# Substitutions in a nanobody against a Bacteroidota hydrolase domain

Target, an AB hydrolase-1 domain-containing protein from Bacteroidota (possibly a single domain of it): MVIKEIKEKNSELDFKHLILIGHSNGGDMTVLFAQKYPDLVDKIISLDNRRMKIPRTIHPKIYSLRSMDQPADEGVLPTIEEQQKFEMTIIKLNNTIHNDMNDNGSRKQKREINNYILSFLNN

Starting binder, a nanobody of 126 residues: QVQLVESGGGLVQAGGSLRLSCAASGNLSSLIPIGWYRQTPGSQRELVATIIIISGDPAGNTNYVDSVKGRFTISGDNAKNTVYLQMSSLKPEDTAVYYCNLRQNRRGQPGRVSYWGQGTQVTVSS

Structure prediction before any mutation:
Amino acid sequence: MVIKEIKEKNSELDFKHLILIGHSNGGDMTVLFAQKYPDLVDKIISLDNRRMKIPRTIHPKIYSLRSMDQPADEGVLPTIEEQQKFEMTIIKLNNTIHNDMNDNGSRKQKREINNYILSFLNN
Amino acid sequence: QVQLVESGGGLVQAGGSLRLSCAASGNLSSLIPIGWYRQTPGSQRELVATIIIISGDPAGNTNYVDSVKGRFTISGDNAKNTVYLQMSSLKPEDTAVYYCNLRQNRRGQPGRVSYWGQGTQVTVSS
């Protein structure tokens, strides 16, 4: 509803190329949103979502950062073969735990995560 | 336009080591998924190992198929636009032509463009 109203008032805005970014449960919500509205979403950048199966799709483009300490539920992450087939980018952070992937992380951790996110946005 | 050139193949006895190189040139993006594949006659190319290289991060993110874990190491040198496959504890079953593959996005289009090298022969004798 809100997106529909904004589109009607702001014809210059492009609402068919959304980029969704979320951490943990927020990451799972980006996955659910893209499943429901795939034509609206250009990219998903999921920070350590653990519950919802990450879409095996070339479009939207799929990027995910994974923590060192909390594995995802079975079936959430793609196999190496699926990553190649669907051109998915899954990056494991070697020095960052799940709970540091937000405002609680160190300056160095935040910088690393932000650099990856910038790379995904430009890719 | 991207070109890939593999090198470092050869004949080696079982238990030996080889280091393959894949030199990339041309218009490379800032995020580069690179894979090594291998192929025996009459079969399709099969994945061996992958690395995702991002500008400013020479370590890359690596993955391996089960049959080579612990024996093969993929690495990158962004200054030279080169990816390596260090193969150790080689077995006759590793005999194949090894191909380097690079996949990168094209601006404004879904999907990645795939580039292949010419291949380099690895022969492991018993």

Residues are numbered sequentially along each chain, not by an antibody scheme. All structures and binding outcomes here came from computer prediction, and none was measured in an assay.

The site on the target took in a helix bearing Ile80, Gln84 and Lys85, loop residues Ile58 and Glu87, and a strand from Thr89 to Lys92. It extended to strand residues Lys61 and Tyr63, a second helix bearing Tyr116, Ser119 and Phe120, and Asn123 at the end of the chain. Each variant carried one substitution and was compared with the current lead, initially the starting binder.

## CDR2 and CDR1 against the strand and second helix

In the isoleucine 52 to lysine variant, the predicted bond with the target was far weaker than in the current lead. Ile52, in CDR2, had rested against target Thr89 and Ile91, and with lysine the binder could not be placed with confidence. A likely reason was that a charged group sheds its water at great cost on a largely nonpolar patch. The substitution was dropped.

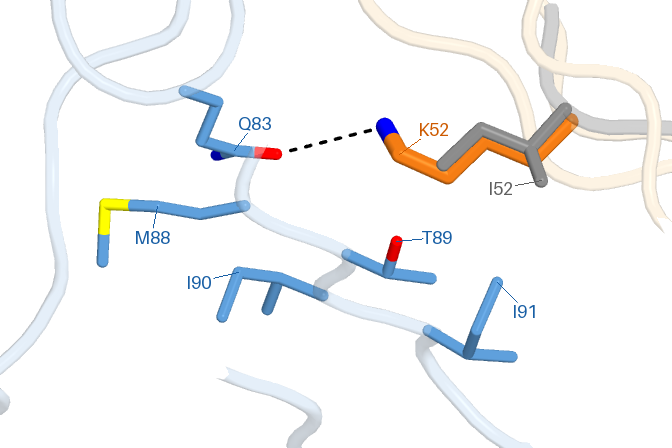
Binder isoleucine 52 to lysine near target Thr89, Ile90 and Ile91, with the old side chain gray, the new one orange and target residues blue. The close-ups each come from a single predicted structure, whose polar contacts are dashed; only those that persist from model to model count as bonds in the text.

According to the model, leucine 31 to aspartate likely diminished binding. Leu31, in CDR1, had lain against target Phe120 and Asn123, whereas aspartate met only Ser119. Binder Ile54 and Ser55 picked up target Asn115, and binder Asn105 bonded to target Lys61, but binder Thr50 left target Ile80 and binder Ile52 left the strand. Losing hydrophobic cover over the phenylalanine ring probably outweighed the gains, and leucine stayed.

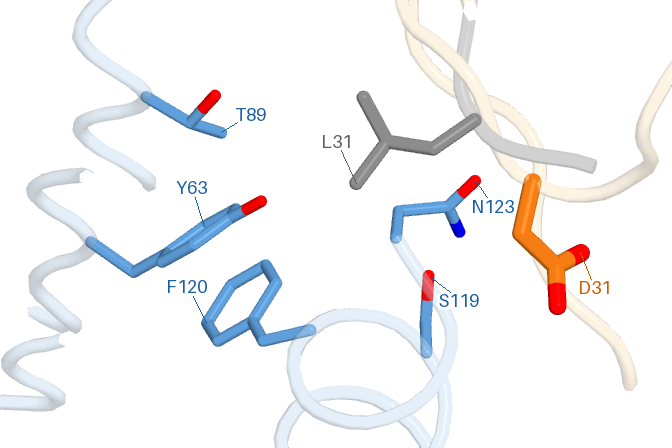
Binder leucine 31 to aspartate, with target Ser119, Phe120 and Asn123.

Carrying aspartate 57 to glutamine, the binder was expected to attach about as firmly as the current lead. Asp57, in CDR2, had made a hydrogen bond to target Tyr116, and glutamine leaned on that residue instead. Either the bond was worth little or the new contact made up for it. The lead did not change.

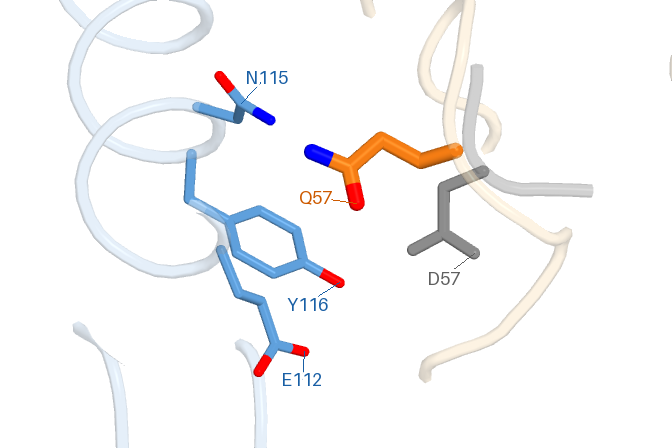
Binder aspartate 57 to glutamine, with target Glu112, Asn115 and Tyr116.

The isoleucine 52 to methionine variant performed worse than the current lead in the prediction. Methionine still reached target Thr89 and Ile91, and binder Arg103 added a contact with target Gln84, so the contacts alone did not explain the decline. A flexible, unbranched chain may have fitted the strand less snugly than the stiffer isoleucine, which was retained.

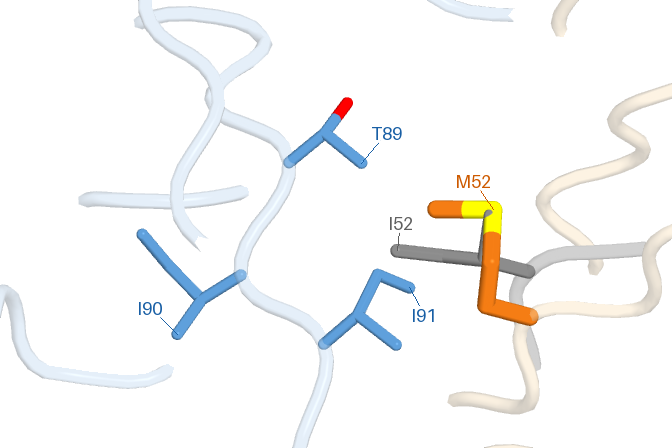
Binder isoleucine 52 to methionine, with target Thr89, Ile90 and Ile91.

## CDR3 and CDR2 from Gln84 to Ile91

With arginine 103 to aspartate, the modelled hold on the target loosened. Arg103, in CDR3, had donated a hydrogen bond to the backbone of target Gln84. Aspartate, short and unable to donate such a bond, found no lasting partner, and binder Ile52 also slipped off target Thr89. New hydrogen bonds from binder Asn105 to target Tyr63 and from the binder Gln109 backbone to target Lys61 apparently did not compensate. Arginine was kept.

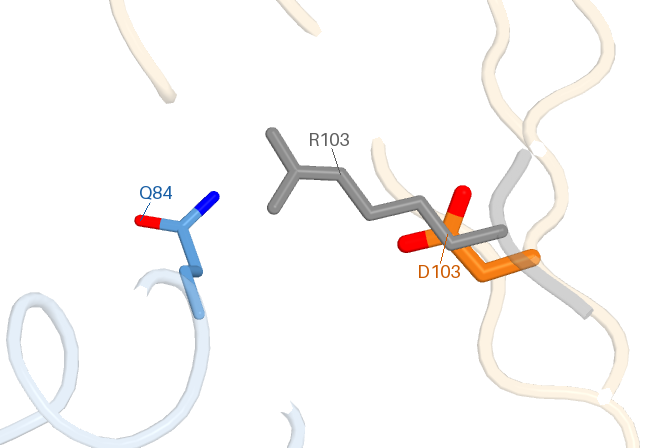
Binder arginine 103 to aspartate, with target Gln84.

The binder with isoleucine 52 to glutamate was predicted to bind far less avidly than the current lead. Where isoleucine had covered target Thr89 and Ile91, glutamate left the model without a reliable arrangement of the complex. Both signs of charge had now had this effect, suggesting that the patch disfavored charge of either kind. The variant was set aside.

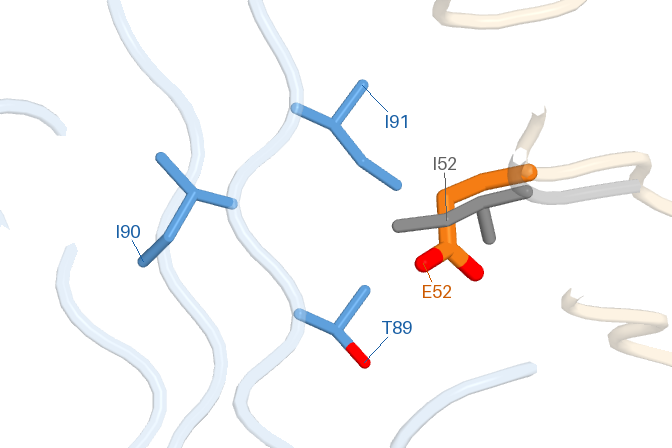
Binder isoleucine 52 to glutamate, with target Thr89, Ile90 and Ile91.

In the glycine 111 to arginine variant, the computed bond with the target was stronger than in the current lead. Gly111, in CDR3, had only grazed target Ile58 and Glu87. Arginine lay against both, formed a salt bridge with Glu87 and hydrogen bonded to the backbone of target Lys85. Its long stem and positive tip seemed well matched to a nonpolar residue next to an acidic one. This variant became the current lead.

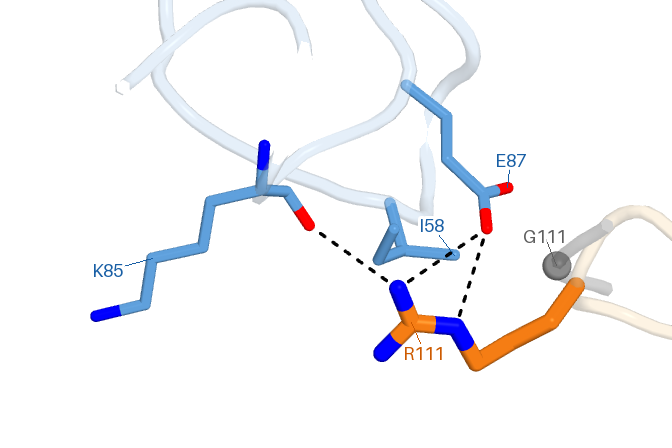
Binder glycine 111 to arginine, with target Ile58, Lys85 and Glu87.

Isoleucine 52 to methionine, now made alongside Arg111, likely diminished binding by the model's account. Once again methionine touched the same target residues as isoleucine, Thr89 and Ile91. The repeated result pointed to side-chain shape mattering as well as hydrophobicity, and Ile52 remained.

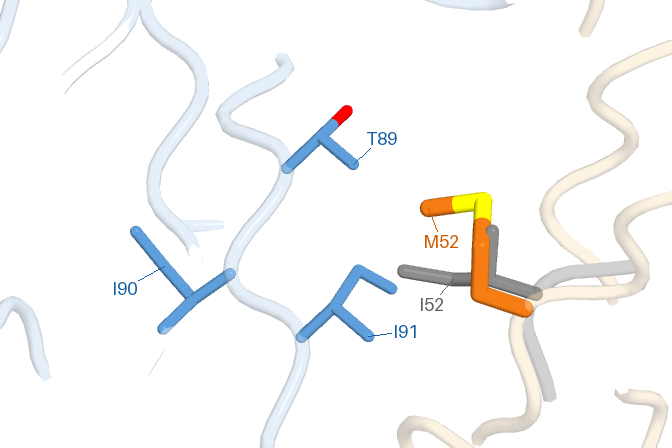
Binder isoleucine 52 to methionine in the Arg111 background, with target Thr89, Ile90 and Ile91.

## CDR1 at the end of the target chain

Carrying serine 30 to asparagine, the binder was predicted to attach with about equal firmness. Ser30 had had no consistent partner, and asparagine merely brushed target Ser119, Asn122 and Asn123, while binder Thr50 lost touch with target Gln84. Exchanging small polar residues at the rim probably buried too little to matter. Serine stayed.

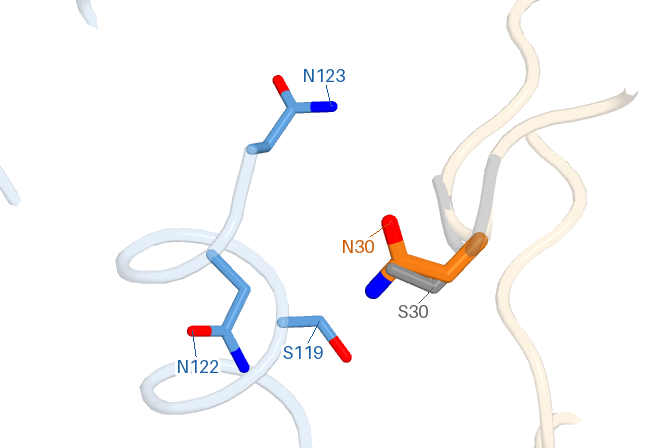
Binder serine 30 to asparagine, with target Ser119, Asn122 and Asn123.

The serine 29 to threonine variant was computed to perform on par with the current lead. Both residues made only glancing contact with target Asn123, so the extra methyl group appeared neither to help nor to obstruct. It was not carried forward.

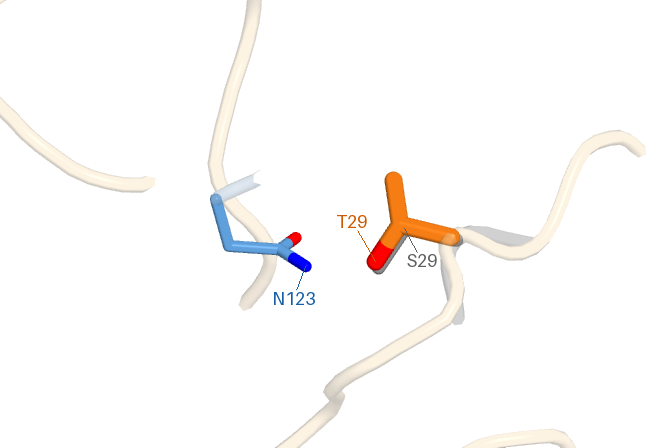
Binder serine 29 to threonine, with target Asn123.

## CDR2 between Ile91 and Tyr116

With isoleucine 54 to proline, the predicted hold on the target loosened. Ile54 had pressed against target Tyr116, which proline scarcely reached. Binder Leu31 gained Tyr116 but lost target Asn123, and binder Asp57 bonded to target Asn94. Binder Thr50 and Ile52 lost target Gln84 and Thr89, respectively. Proline offers less reach and restricts the backbone, so it may have both uncovered the tyrosine and reshaped the loop. Isoleucine was kept.

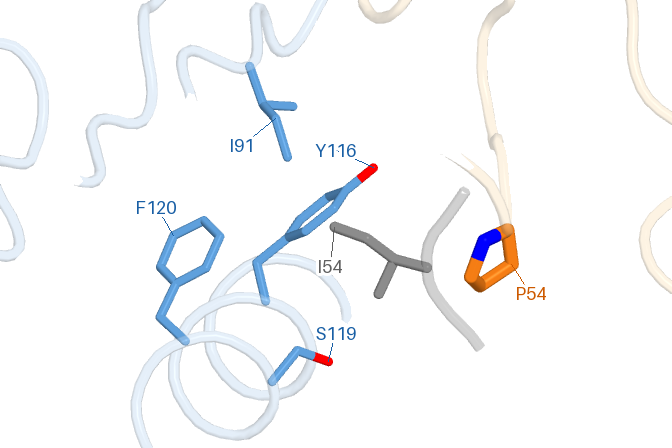
Binder isoleucine 54 to proline, with target Ile91, Tyr116, Ser119 and Phe120.

The binder with isoleucine 52 to alanine was expected to bind less avidly than the current lead. Alanine lost target Thr89 and only skimmed Ile91. In CDR3, Arg111 no longer lay against target Glu87 or bonded to the Lys85 backbone, and Arg112 lost its hydrogen bond to target Thr89. Binder Ser29, Pro110 and Arg112 found hydrogen bonds to target Asn123, Lys61 and Tyr63, respectively. A methyl group was probably too small to fill the space and keep the neighboring loop seated, and the lead stood.

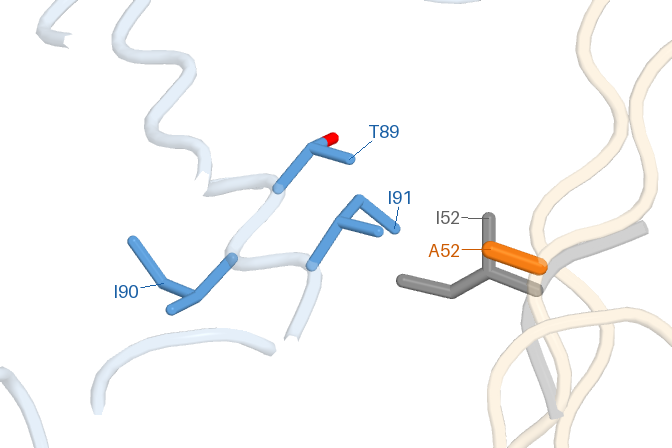
Binder isoleucine 52 to alanine, with target Thr89, Ile90 and Ile91.

In the aspartate 57 to leucine variant, the modelled bond with the target was about as strong as in the current lead. Leucine traded the hydrogen bond to target Tyr116 for close contact with Asn115 and Tyr116, and binder Thr50 drew away from target Gln84. Acidic, neutral polar and nonpolar side chains had all fared alike here, implying a tolerant position. Aspartate remained.

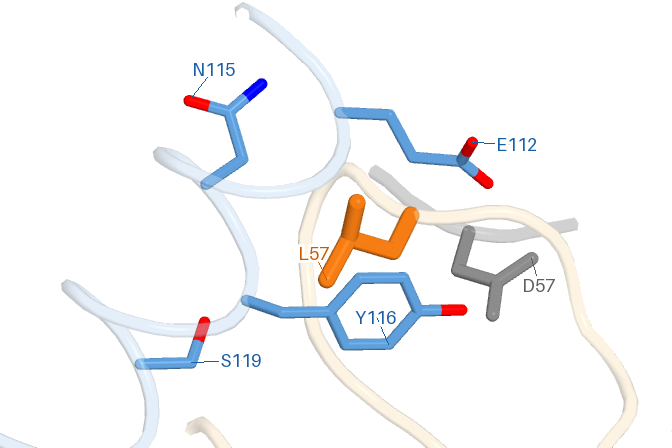
Binder aspartate 57 to leucine, with target Glu112, Asn115, Tyr116 and Ser119.

## CDR3 and CDR1 near Asn123 and Gln84

The model indicated that asparagine 105 to glutamine likely had little effect on binding. Asn105, in CDR3, had touched target Asn123 and hydrogen bonded to its backbone. The longer glutamine still touched Asn123 but reached target Lys61 and bonded there instead. This looked like an even exchange of polar partners, and it was not adopted.

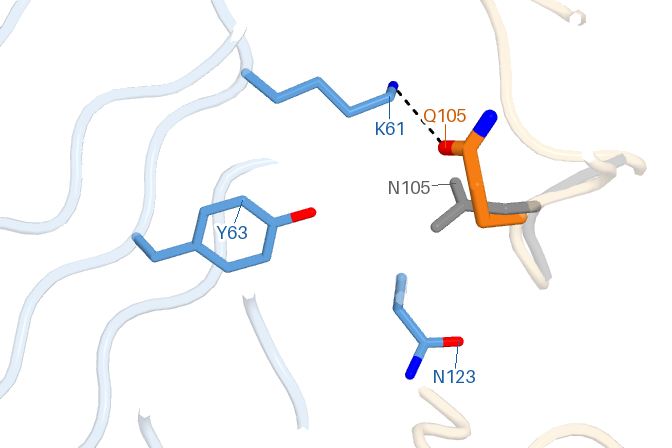
Binder asparagine 105 to glutamine, with target Lys61, Tyr63 and Asn123.

Carrying proline 33 to valine, the binder was predicted to attach more firmly than the current lead. Pro33, in CDR1, had made no persistent contact, and valine came only lightly against target Gln84. Binder Ser29 gained a hydrogen bond to target Asn123, while binder Arg111 lost its bond to the target Lys85 backbone. These small shifts did not clearly explain the gain, though removing proline's constraint may have let CDR1 settle better. This variant became the lead.

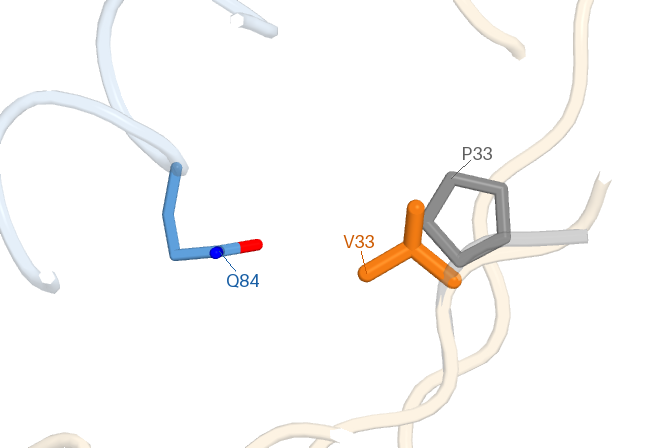
Binder proline 33 to valine, with target Gln84.

## The resulting complex

The best design overall combined glycine 111 to arginine with proline 33 to valine. It was predicted to bind far better than the starting binder, with a confidently modelled interface.

Final binder: QVQLVESGGGLVQAGGSLRLSCAASGNLSSLIVIGWYRQTPGSQRELVATIIIISGDPAGNTNYVDSVKGRFTISGDNAKNTVYLQMSSLKPEDTAVYYCNLRQNRRGQPRRVSYWGQGTQVTVSS

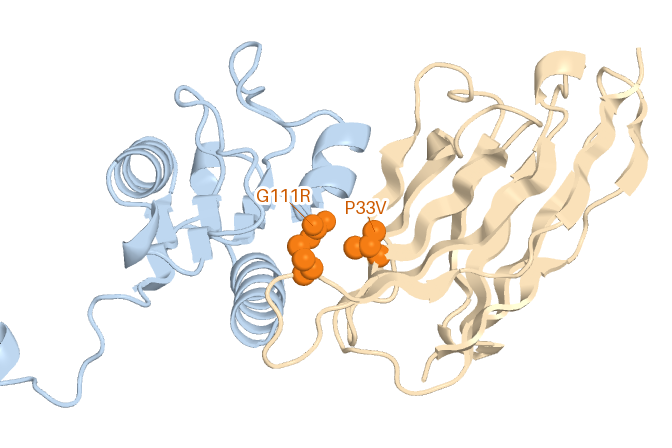
The whole final complex, with the target pale blue, the binder pale orange and the side chains that differ from the start as orange spheres.

## What the target wants from a binder

The predictions favored hydrophobic side chains at three binder positions: Ile52 on target Thr89 and Ile91, Leu31 on target Phe120, and Ile54 on target Tyr116. At position 52, isoleucine outdid both the smaller alanine and the more flexible methionine.

In CDR3 they favored long, positive side chains, with Arg103 reaching the target Gln84 backbone and Arg111 lying on target Ile58 and pairing with Glu87. Valine was preferred to proline at binder position 33, perhaps for loop shape. Binder positions 29, 30, 57 and 105 accepted the replacements tried without clear gain or loss.

Other modelled contacts went untested: binder Leu47, Thr50 and Asn63 around target Ile80, binder Asn61 at target Ile91 and Lys92, and binder Arg112 at target Glu87 and Thr89.

The predictions argued against aspartate at binder positions 31 and 103, against proline at 54 and, most strongly, against a charge of either sign at 52.